# Reading the interface between a minibinder and a SpoIIAA-like protein

A tyrosine sits amid small nonpolar side chains on a helix of the target, a SpoIIAA-like protein from Xanthomonadaceae. Together with nearby charged residues, a glycine-rich loop and the edge of a strand, it makes up the site facing a 64-residue minibinder.

Target sequence: MAQASFQIVFSTHPFGLKARVRGEATFESTVAYWYAIVAELDKRPSAGLLLIDEMTGAPLSEEHWRQLVEMMKGGPLERLRIAHVKPMGLERIEYCEIFALEAGMHARVFTDEAEAVLWLRHGLS

Starting binder sequence: SPPLSAFAKRVIRQLASGKSSPFESLLKAFYLLALFRDDEDDEEYVYTYAELLKKAEEVLEALQ

The predicted pose of the binder on its target:
């Protein structure tokens, strides 16, 4: 168990940065992949993020989602629309969206990538 | 090269202060390594978390 790992693939997308993440979901790997996203946005600012979340395992606790959002305050995630797609979500992930919105981030969770793309498109008009 | 963002400057100051927990310090070092990674005309690339985490640990140990 010494090292949980993930892979994240970035690509260009007409309505923003696309990121696809795969791996085992722990608090550590989740914070790490969000920091990778933030670093990419710092290097190449974008008006939208399409995150395809294929991480497996138990969802983060309410407290862990709150800590994650707090760590990301004051950064590039406050300046773009965030479509978080979890195609095969194990449970409802309302805490991610709720805490992000409370922090002033424009984030929304989807199970359908096509719906998320439409939402990003409308937000960039 | 583009100027550092306000967020990046804040992360650097937090690390320099020495007040971050060991876990927070490791992840902040990881963020900075990801930020300064040399990737040119990539439209698609892959992060290997374990490799970057190991590098971040080495950097933090060197800083004491």
């Amino acid at each position: 168990m010494a090292q949980a790992s993930f892979q994240i693939v970035f690509s260009t997308h007409p309505f923003g940065l696309k990121a696809r993440v795969r791996g085992e979901a722990t608090f550590e790997s989740t914070v790490a992949y969000w920091y990778a996203i933030v670093a990419e946005l710092d290097k190449r600012p974008s008006a939208g993020l399409l995150l395809i979340d294929e991480m497996t395992g138990a969802p983060l606790s309410e407290e862990h989602w709150r800590q994650l959002v707090e760590m990301m305050k004051g950064g590039p995630l406050e300046r773009l629309r965030i479509a978080h797609v979890k195609p095969m979500g194990l449970e409802r992930i309302e805490y991610c969206e709720i805490f992000a919105l409370e922090a002033g981030m424009h984030a929304r969770v989807f199970t359908d990538e096509a719906e998320a793309v439409l939402w990003l498109r409308h937000g960039l008009s | 090269s583009p100027p550092l963002s306000a967020f990046a400057k804040r992360v650097i100051r937090q690390l320099a202060s020495g007040k971050s927990s060991p876990f927070e310090s490791l992840l902040k070092a990881f963020y900075l390594l990801a930020l300064f990674r040399d990737d040119e005309d990539d439209e698609e690339y892959v992060y290997t978390y374990a490799e970057l985490l190991k590098k971040a640990e080495e950097v933090l140990e060197a800083l004491q």

All structures and outcomes here are inferred from computational predictions, and none is measured. The tyrosine is target Y35, and binder F7, L27, F30 and Y31 surround it at the start. Every swap is in the binder, and each candidate is compared with the template, meaning the best design so far.

## 1. Y45I+V46W

Is predicted binding worse or better with Y45I+V46W? Neither; it is about the same, and the template stays.

On the binder's strand, I45 keeps the tyrosine's contact with target F10 but cannot hydrogen-bond to target E40. W46 still touches target Q7 and also reaches V9. Among other new contacts, binder R37 forms a salt bridge with target E40, so gains may offset the loss.

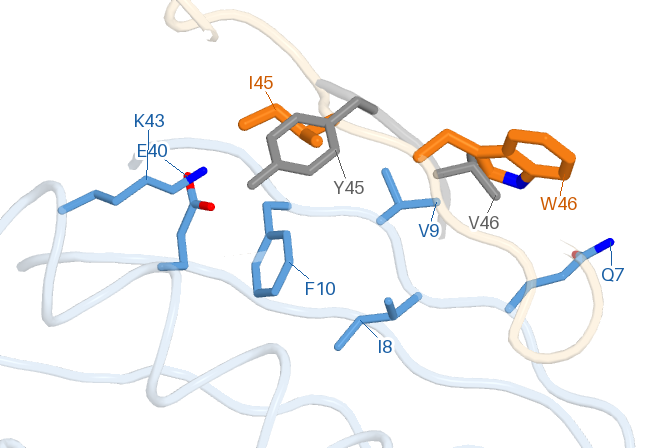
Y45I+V46W near target Q7, I8, V9, F10, E40 and K43, with old side chains gray, new ones orange and target residues blue. Only one of the repeated predictions is pictured each time, with dashes for its possible hydrogen bonds; a bond that most other predictions lack is treated as absent in the text.

## 2. L35E

What verdict describes the predicted effect of L35E on binding? Decline. The drop is large, and the swap is dropped.

Binder L35, on the second helix, rests against target A39 and D42. The variant cannot be placed reliably, so its contacts are unknown. A plausible cause is that glutamate replaces a nonpolar contact with a negative charge beside the target's aspartate.

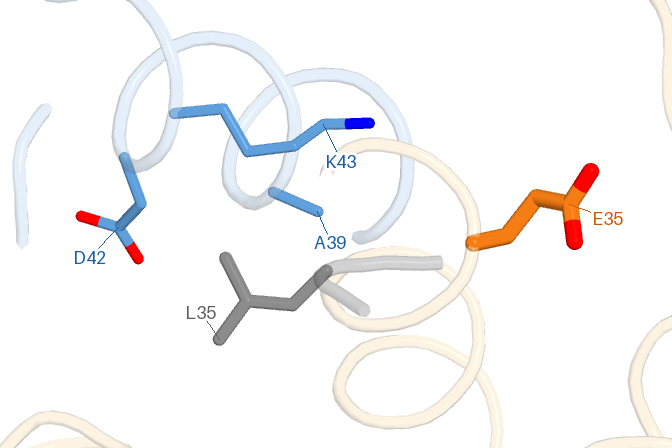
L35E laid onto the earlier design's pose, beside target A39, D42 and K43.

## 3. F30Q

Should F30Q be considered a gain-of-binding variant? No, it is predicted to lose binding, and the template is unchanged.

The ring of F30, also on the binder's second helix, covers target A32, Y35 and A36. The glutamine variant has no trustworthy bound structure, but a polar amide probably suits this largely nonpolar patch poorly.

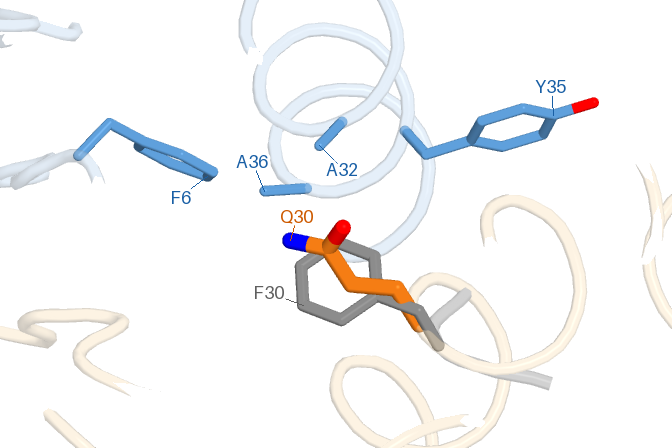
F30Q with target F6, A32, Y35 and A36.

## 4. E40L

If the binder carried E40L, would its modelled binding get stronger? No, it would weaken sharply, so the glutamate stays.

Binder E40 lies in a loop and only grazes target R44, and the leucine variant yields no dependable arrangement. The loop may need a charged, water-friendly residue, but so faint a contact does not explain so large a loss.

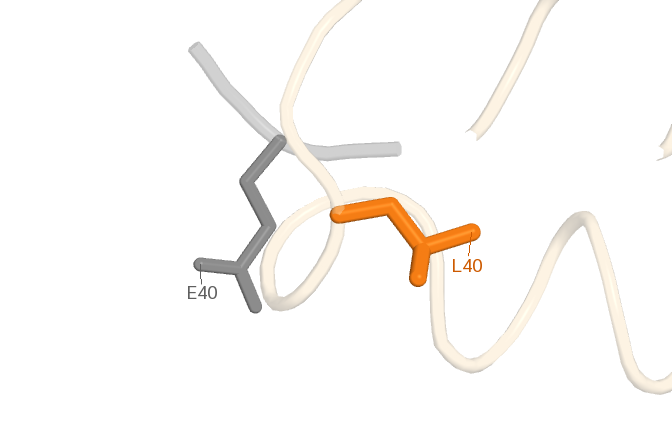
E40L laid onto the earlier design's pose, with no target residue near enough to draw.

## 5. S5N+E44Y

Would you expect S5N+E44Y to destabilise the complex? Yes, it is predicted to be less stable, and neither swap is kept.

Both are binder loop positions: S5 hydrogen-bonds to target D42, and E44 leans on target V9. Asparagine may be too long for the serine's bond, and tyrosine adds bulk while removing a charge. The variant's placement is uncertain, and either swap could be responsible.

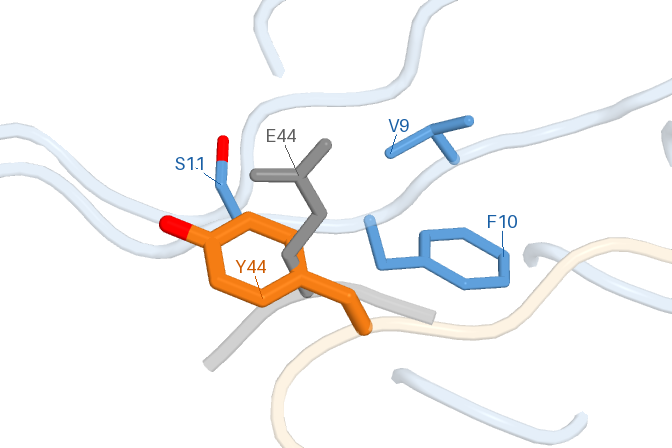
E44Y with target V9, F10 and S11.

## 6. L27M

Does L27M make computed binding worse or better? Better, and this candidate becomes the template.

From the binder's second helix, methionine meets the same target residues as leucine: V31, A32 and Y35. Its unbranched, flexible chain may follow that surface more closely. Elsewhere, binder F23 gains contact with target V31, while the binder's strand shifts so that Y45 takes over side-chain contact with target I8 from Y47.

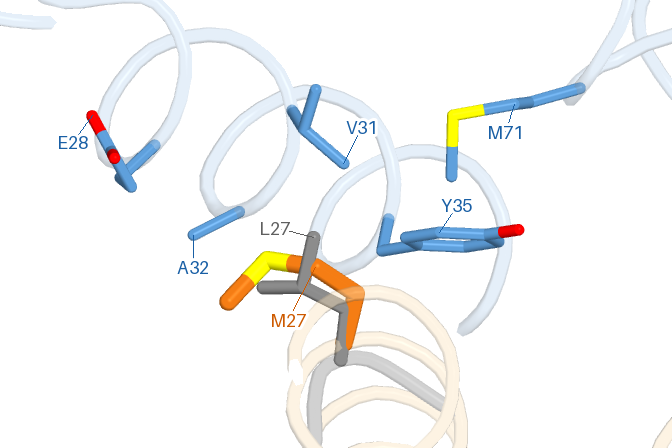
L27M with target E28, V31, A32, Y35 and M71.

## 7. D42E+Y45R

What is the predicted binding consequence of D42E+Y45R? Improvement. Both swaps enter the template.

Binder Y45 touches target I8, F10 and A36 and makes a backbone hydrogen bond with I8. R45 instead pairs its backbone with target F10 and forms a salt bridge with target E40, despite the like charge of target R44 nearby. Binder Y47 regains the backbone bond to I8.

Binder loop position 42 has no lasting target contact with either side chain. Strand pairing and charge matching around the arginine are therefore the likelier explanation, though neither swap is tested alone.

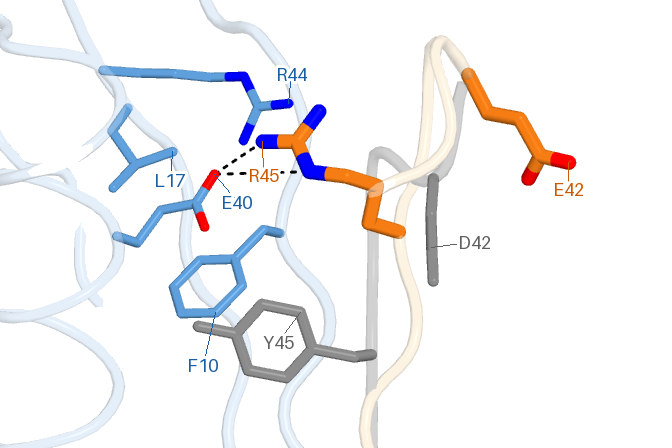
D42E+Y45R with target F10, L17, E40 and R44, the old binder laid onto the new pose.

## 8. L33V

Does L33V count as a gain-of-binding variant? Yes, it is predicted to gain binding and is carried forward.

Neither leucine nor valine at this second-helix position touches the target consistently. Around it, binder F30 trades target A36 for F6, binder Y49 reaches target A4, and some other contacts lapse. A smaller side chain may let the helix settle differently, but the contacts give no direct explanation.

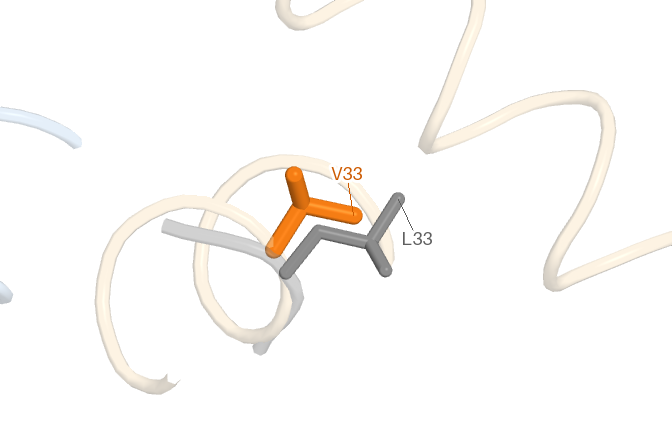
L33V, with no target residue close enough to show.

## 9. Y31Q+Y47I

Would a binder carrying Y31Q+Y47I be expected to bind more strongly? No, predicted binding is far weaker, and the template stands.

On the second helix, binder Y31 lies against target Y35, V38 and A39 and hydrogen-bonds to target D42. Glutamine retains only the Y35 contact. On the strand, I47 preserves the backbone bond to target I8 and the contacts with I8 and F10, but loses a hydrogen bond to target K43. Position 31 gives up more and probably matters more, although the pair cannot prove it.

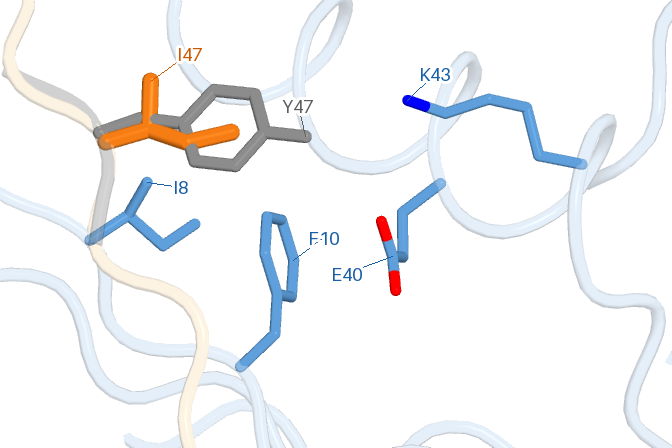
Y47I with target I8, F10, E40 and K43.

## 10. D39E+Y47L

Is D39E+Y47L likely to destabilise the complex? No, modelled stability stays about the same, and the template is retained.

Binder loop residue D39 forms a salt bridge with target K43 but sits near the like charge of target E40. E39 only brushes K43, perhaps shedding attraction and repulsion together. L47 loses the hydrogen bond to K43 and side-chain contact with target I8, yet keeps its backbone pairing and its contact with target F10. Tyrosine thus seems dispensable at binder position 47.

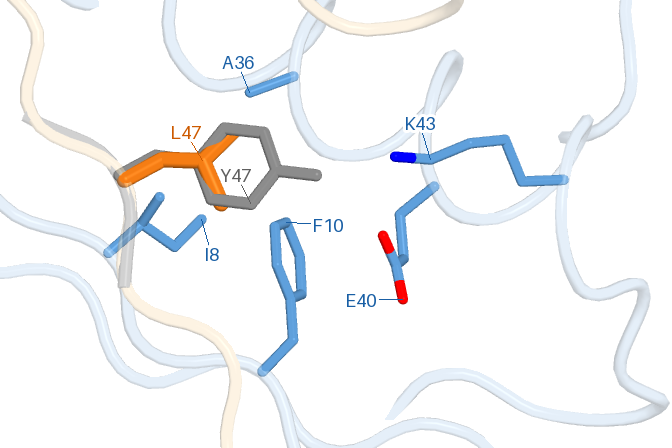
Y47L with target I8, F10, A36, E40 and K43.

## 11. F7S+Y49F

With F7S+Y49F, is predicted binding worse or better? Worse, so both swaps are set aside.

F7, on the binder's first helix, spans target Y35, V38 and the loop residues G74, G75 and P76. Serine hardly reaches the target. On the third helix, F49 keeps the tyrosine's backbone bond to target F6 and most of its contacts, exchanging target A4 for E28 and S29. The missing ring at position 7 is the likelier cause, though it is not isolated.

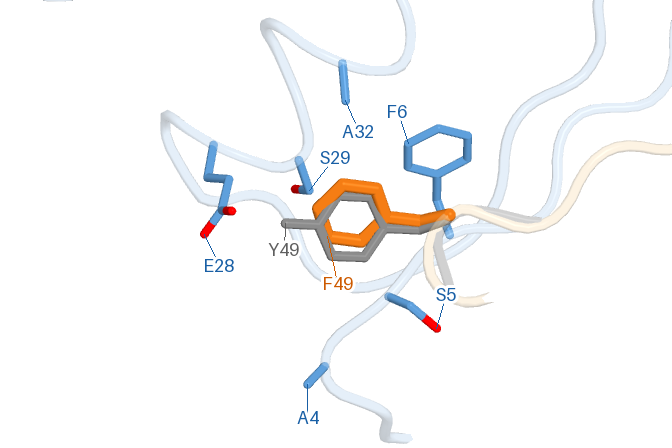
Y49F with target A4, S5, F6, E28, S29 and A32.

## 12. L53K

Which verdict sums up the computed effect of L53K on binding? None. The candidate is roughly level with the template, which stays.

Binder L53, on the third helix, makes no regular contact with the target, whereas lysine forms a salt bridge with target E28. Binder L52 also replaces F30 against target F6. Salt bridges at a surface often add little because water competes for both charges, which may apply here.

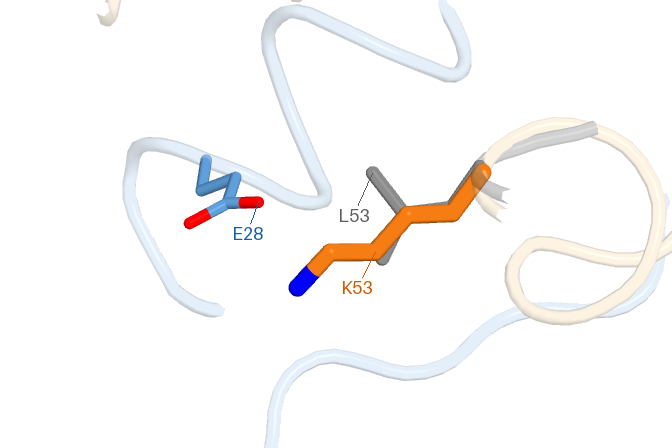
L53K with target E28.

## 13. M27R+Y49S

Should M27R+Y49S be classed as a gain-of-binding variant? No, it loses predicted binding and is not adopted.

R27 still touches target V31 and Y35 and hydrogen-bonds to the backbone of target E28, but loses A32. S49 keeps the backbone pairing with target F6 while giving up target A4 and A32. Both swaps thus withdraw from A32. The cost could come from that lost coverage or from placing a charge on a nonpolar patch.

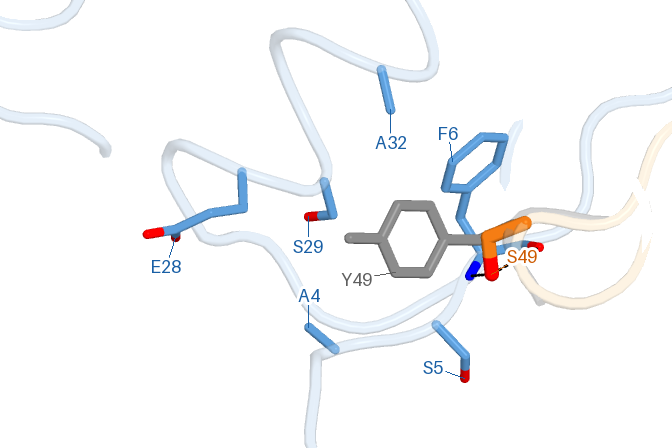
Y49S with target A4, S5, F6, E28, S29 and A32.

## 14. D41G

If the binder carried D41G, would binding get stronger? No, it is predicted to stay about the same, and the template keeps its aspartate.

Neither residue at this binder loop position engages the target steadily, so there appears to be little to lose. The contrast with neighboring E40L shows that adjacent loop swaps can fare very differently.

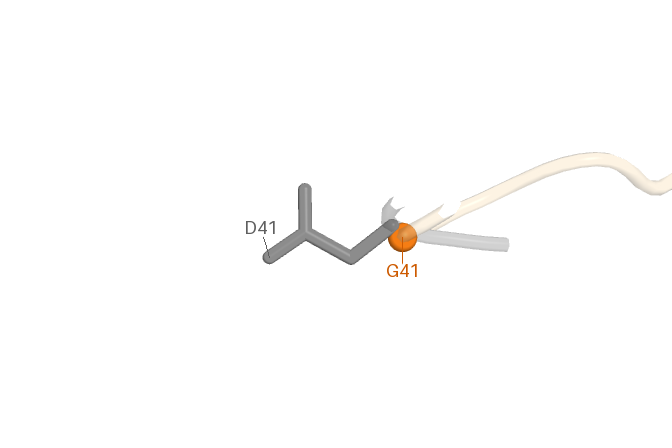
D41G, with no target residue within drawing range.

## 15. R10D+A34D

Would you expect R10D+A34D to destabilise the complex? Yes, the predicted destabilisation is large, and the pair is discarded.

R10, on the binder's first helix, hydrogen-bonds to the backbone of target K73, a link the shorter aspartate loses. On the second helix, D34 keeps alanine's backbone bond to target K43 but presses a charged side chain against nonpolar target A36. Binder R45 also loses its backbone pairing with target F10. Any of these changes could contribute.

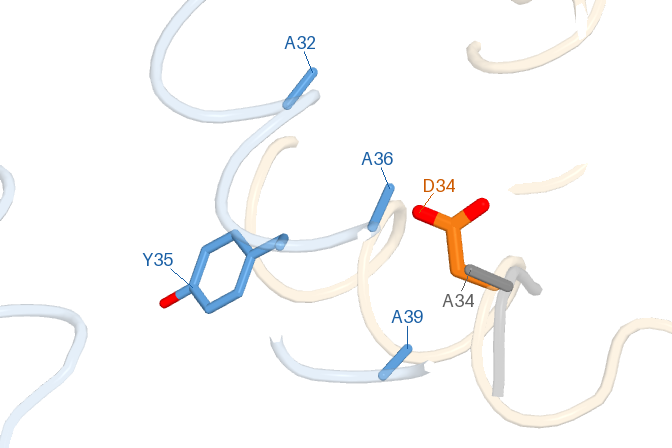
A34D with target A32, Y35, A36 and A39.

## 16. M27Q

Is modelled binding worse or better with M27Q? Neither; it is essentially unchanged, and methionine stays.

Glutamine keeps the contacts with target V31 and Y35, and replaces nonpolar contact with A32 by hydrogen bonds to the backbone of target E28 and A32. Since it matches methionine, which outperforms leucine, a flexible, unbranched, uncharged chain may matter more here than hydrophobicity alone.

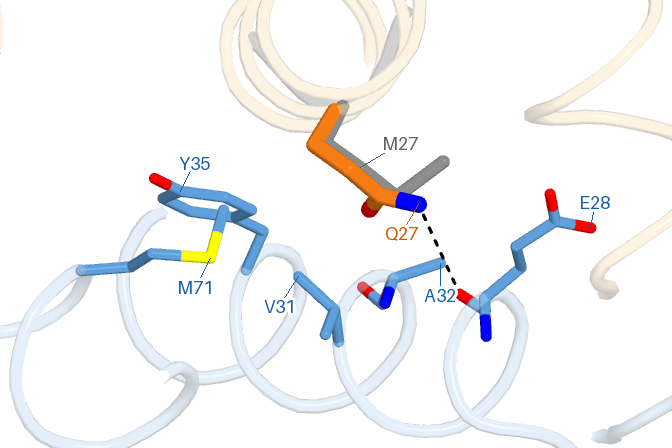
M27Q with target E28, V31, A32, Y35 and M71.

## 17. F30V+L53K

What is the predicted binding consequence of F30V+L53K? Improvement. This candidate becomes the template.

Binder F30 touches target F6 and A32, whereas valine only skims A32. K53 again forms its salt bridge with target E28, and binder L52 again meets target F6. Because L53K alone is neutral, F30V makes the difference in this pair, though it may depend on the lysine. Valine might relieve crowding while staying nonpolar, unlike the earlier glutamine, but the contacts do not establish this.

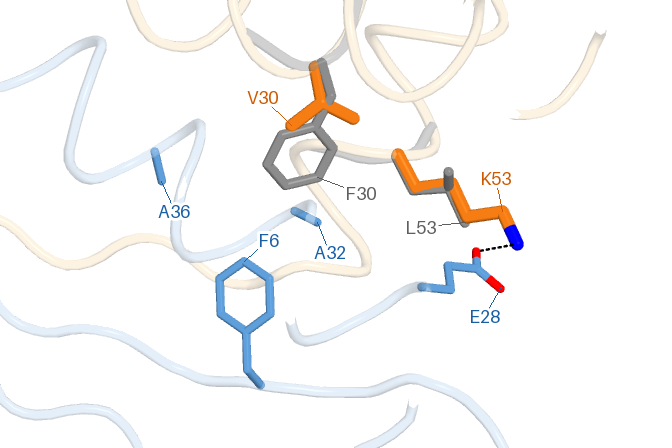
F30V+L53K with target F6, E28, A32 and A36.

## The resulting design

Candidate 17 is the best overall and is predicted to bind far better than the starting binder. It carries L27M+F30V+L33V+D42E+Y45R+L53K.

Final sequence: SPPLSAFAKRVIRQLASGKSSPFESLMKAVYLVALFRDDEDEEERVYTYAELKKKAEEVLEALQ

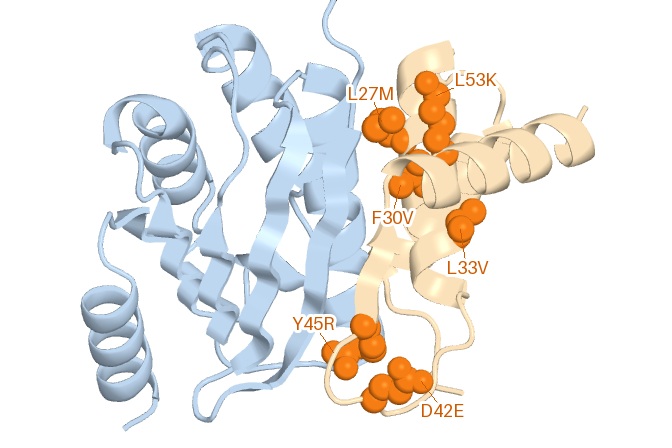
The whole final complex, with the target pale blue, the binder pale orange and side chains that differ from the start as orange spheres.

## What this target wants from a binder

The predictions favor a close cover over target Y35 and its helical neighbors. That means aromatic rings at binder positions 7 and 31, a flexible uncharged chain such as methionine or glutamine at 27, and leucine rather than glutamate at 35. Binder F23 extends the cover to target F27. Larger is not always better, since valine is favored at binder position 33 and, alongside K53, at 30.

Along the target's strand, the favored design pairs the backbones of binder positions 45, 47 and 49 with target F10, I8 and F6. Position 47 appears to accept leucine, while a ring at 49 also reaches the target's helix. Polar links complete the interface: binder S5 and Y31 to target D42, binder R10 to the backbone of target K73, binder R45 to target E40, and binder K53 to target E28.

The predictions disfavor glutamate at binder position 35, glutamine at 30 and leucine at 40. Evidence from paired swaps is less certain, but it argues against acids at binder positions 10 and 34, arginine at 27, S5N together with E44Y, and removing the rings at 7, 31 and 49.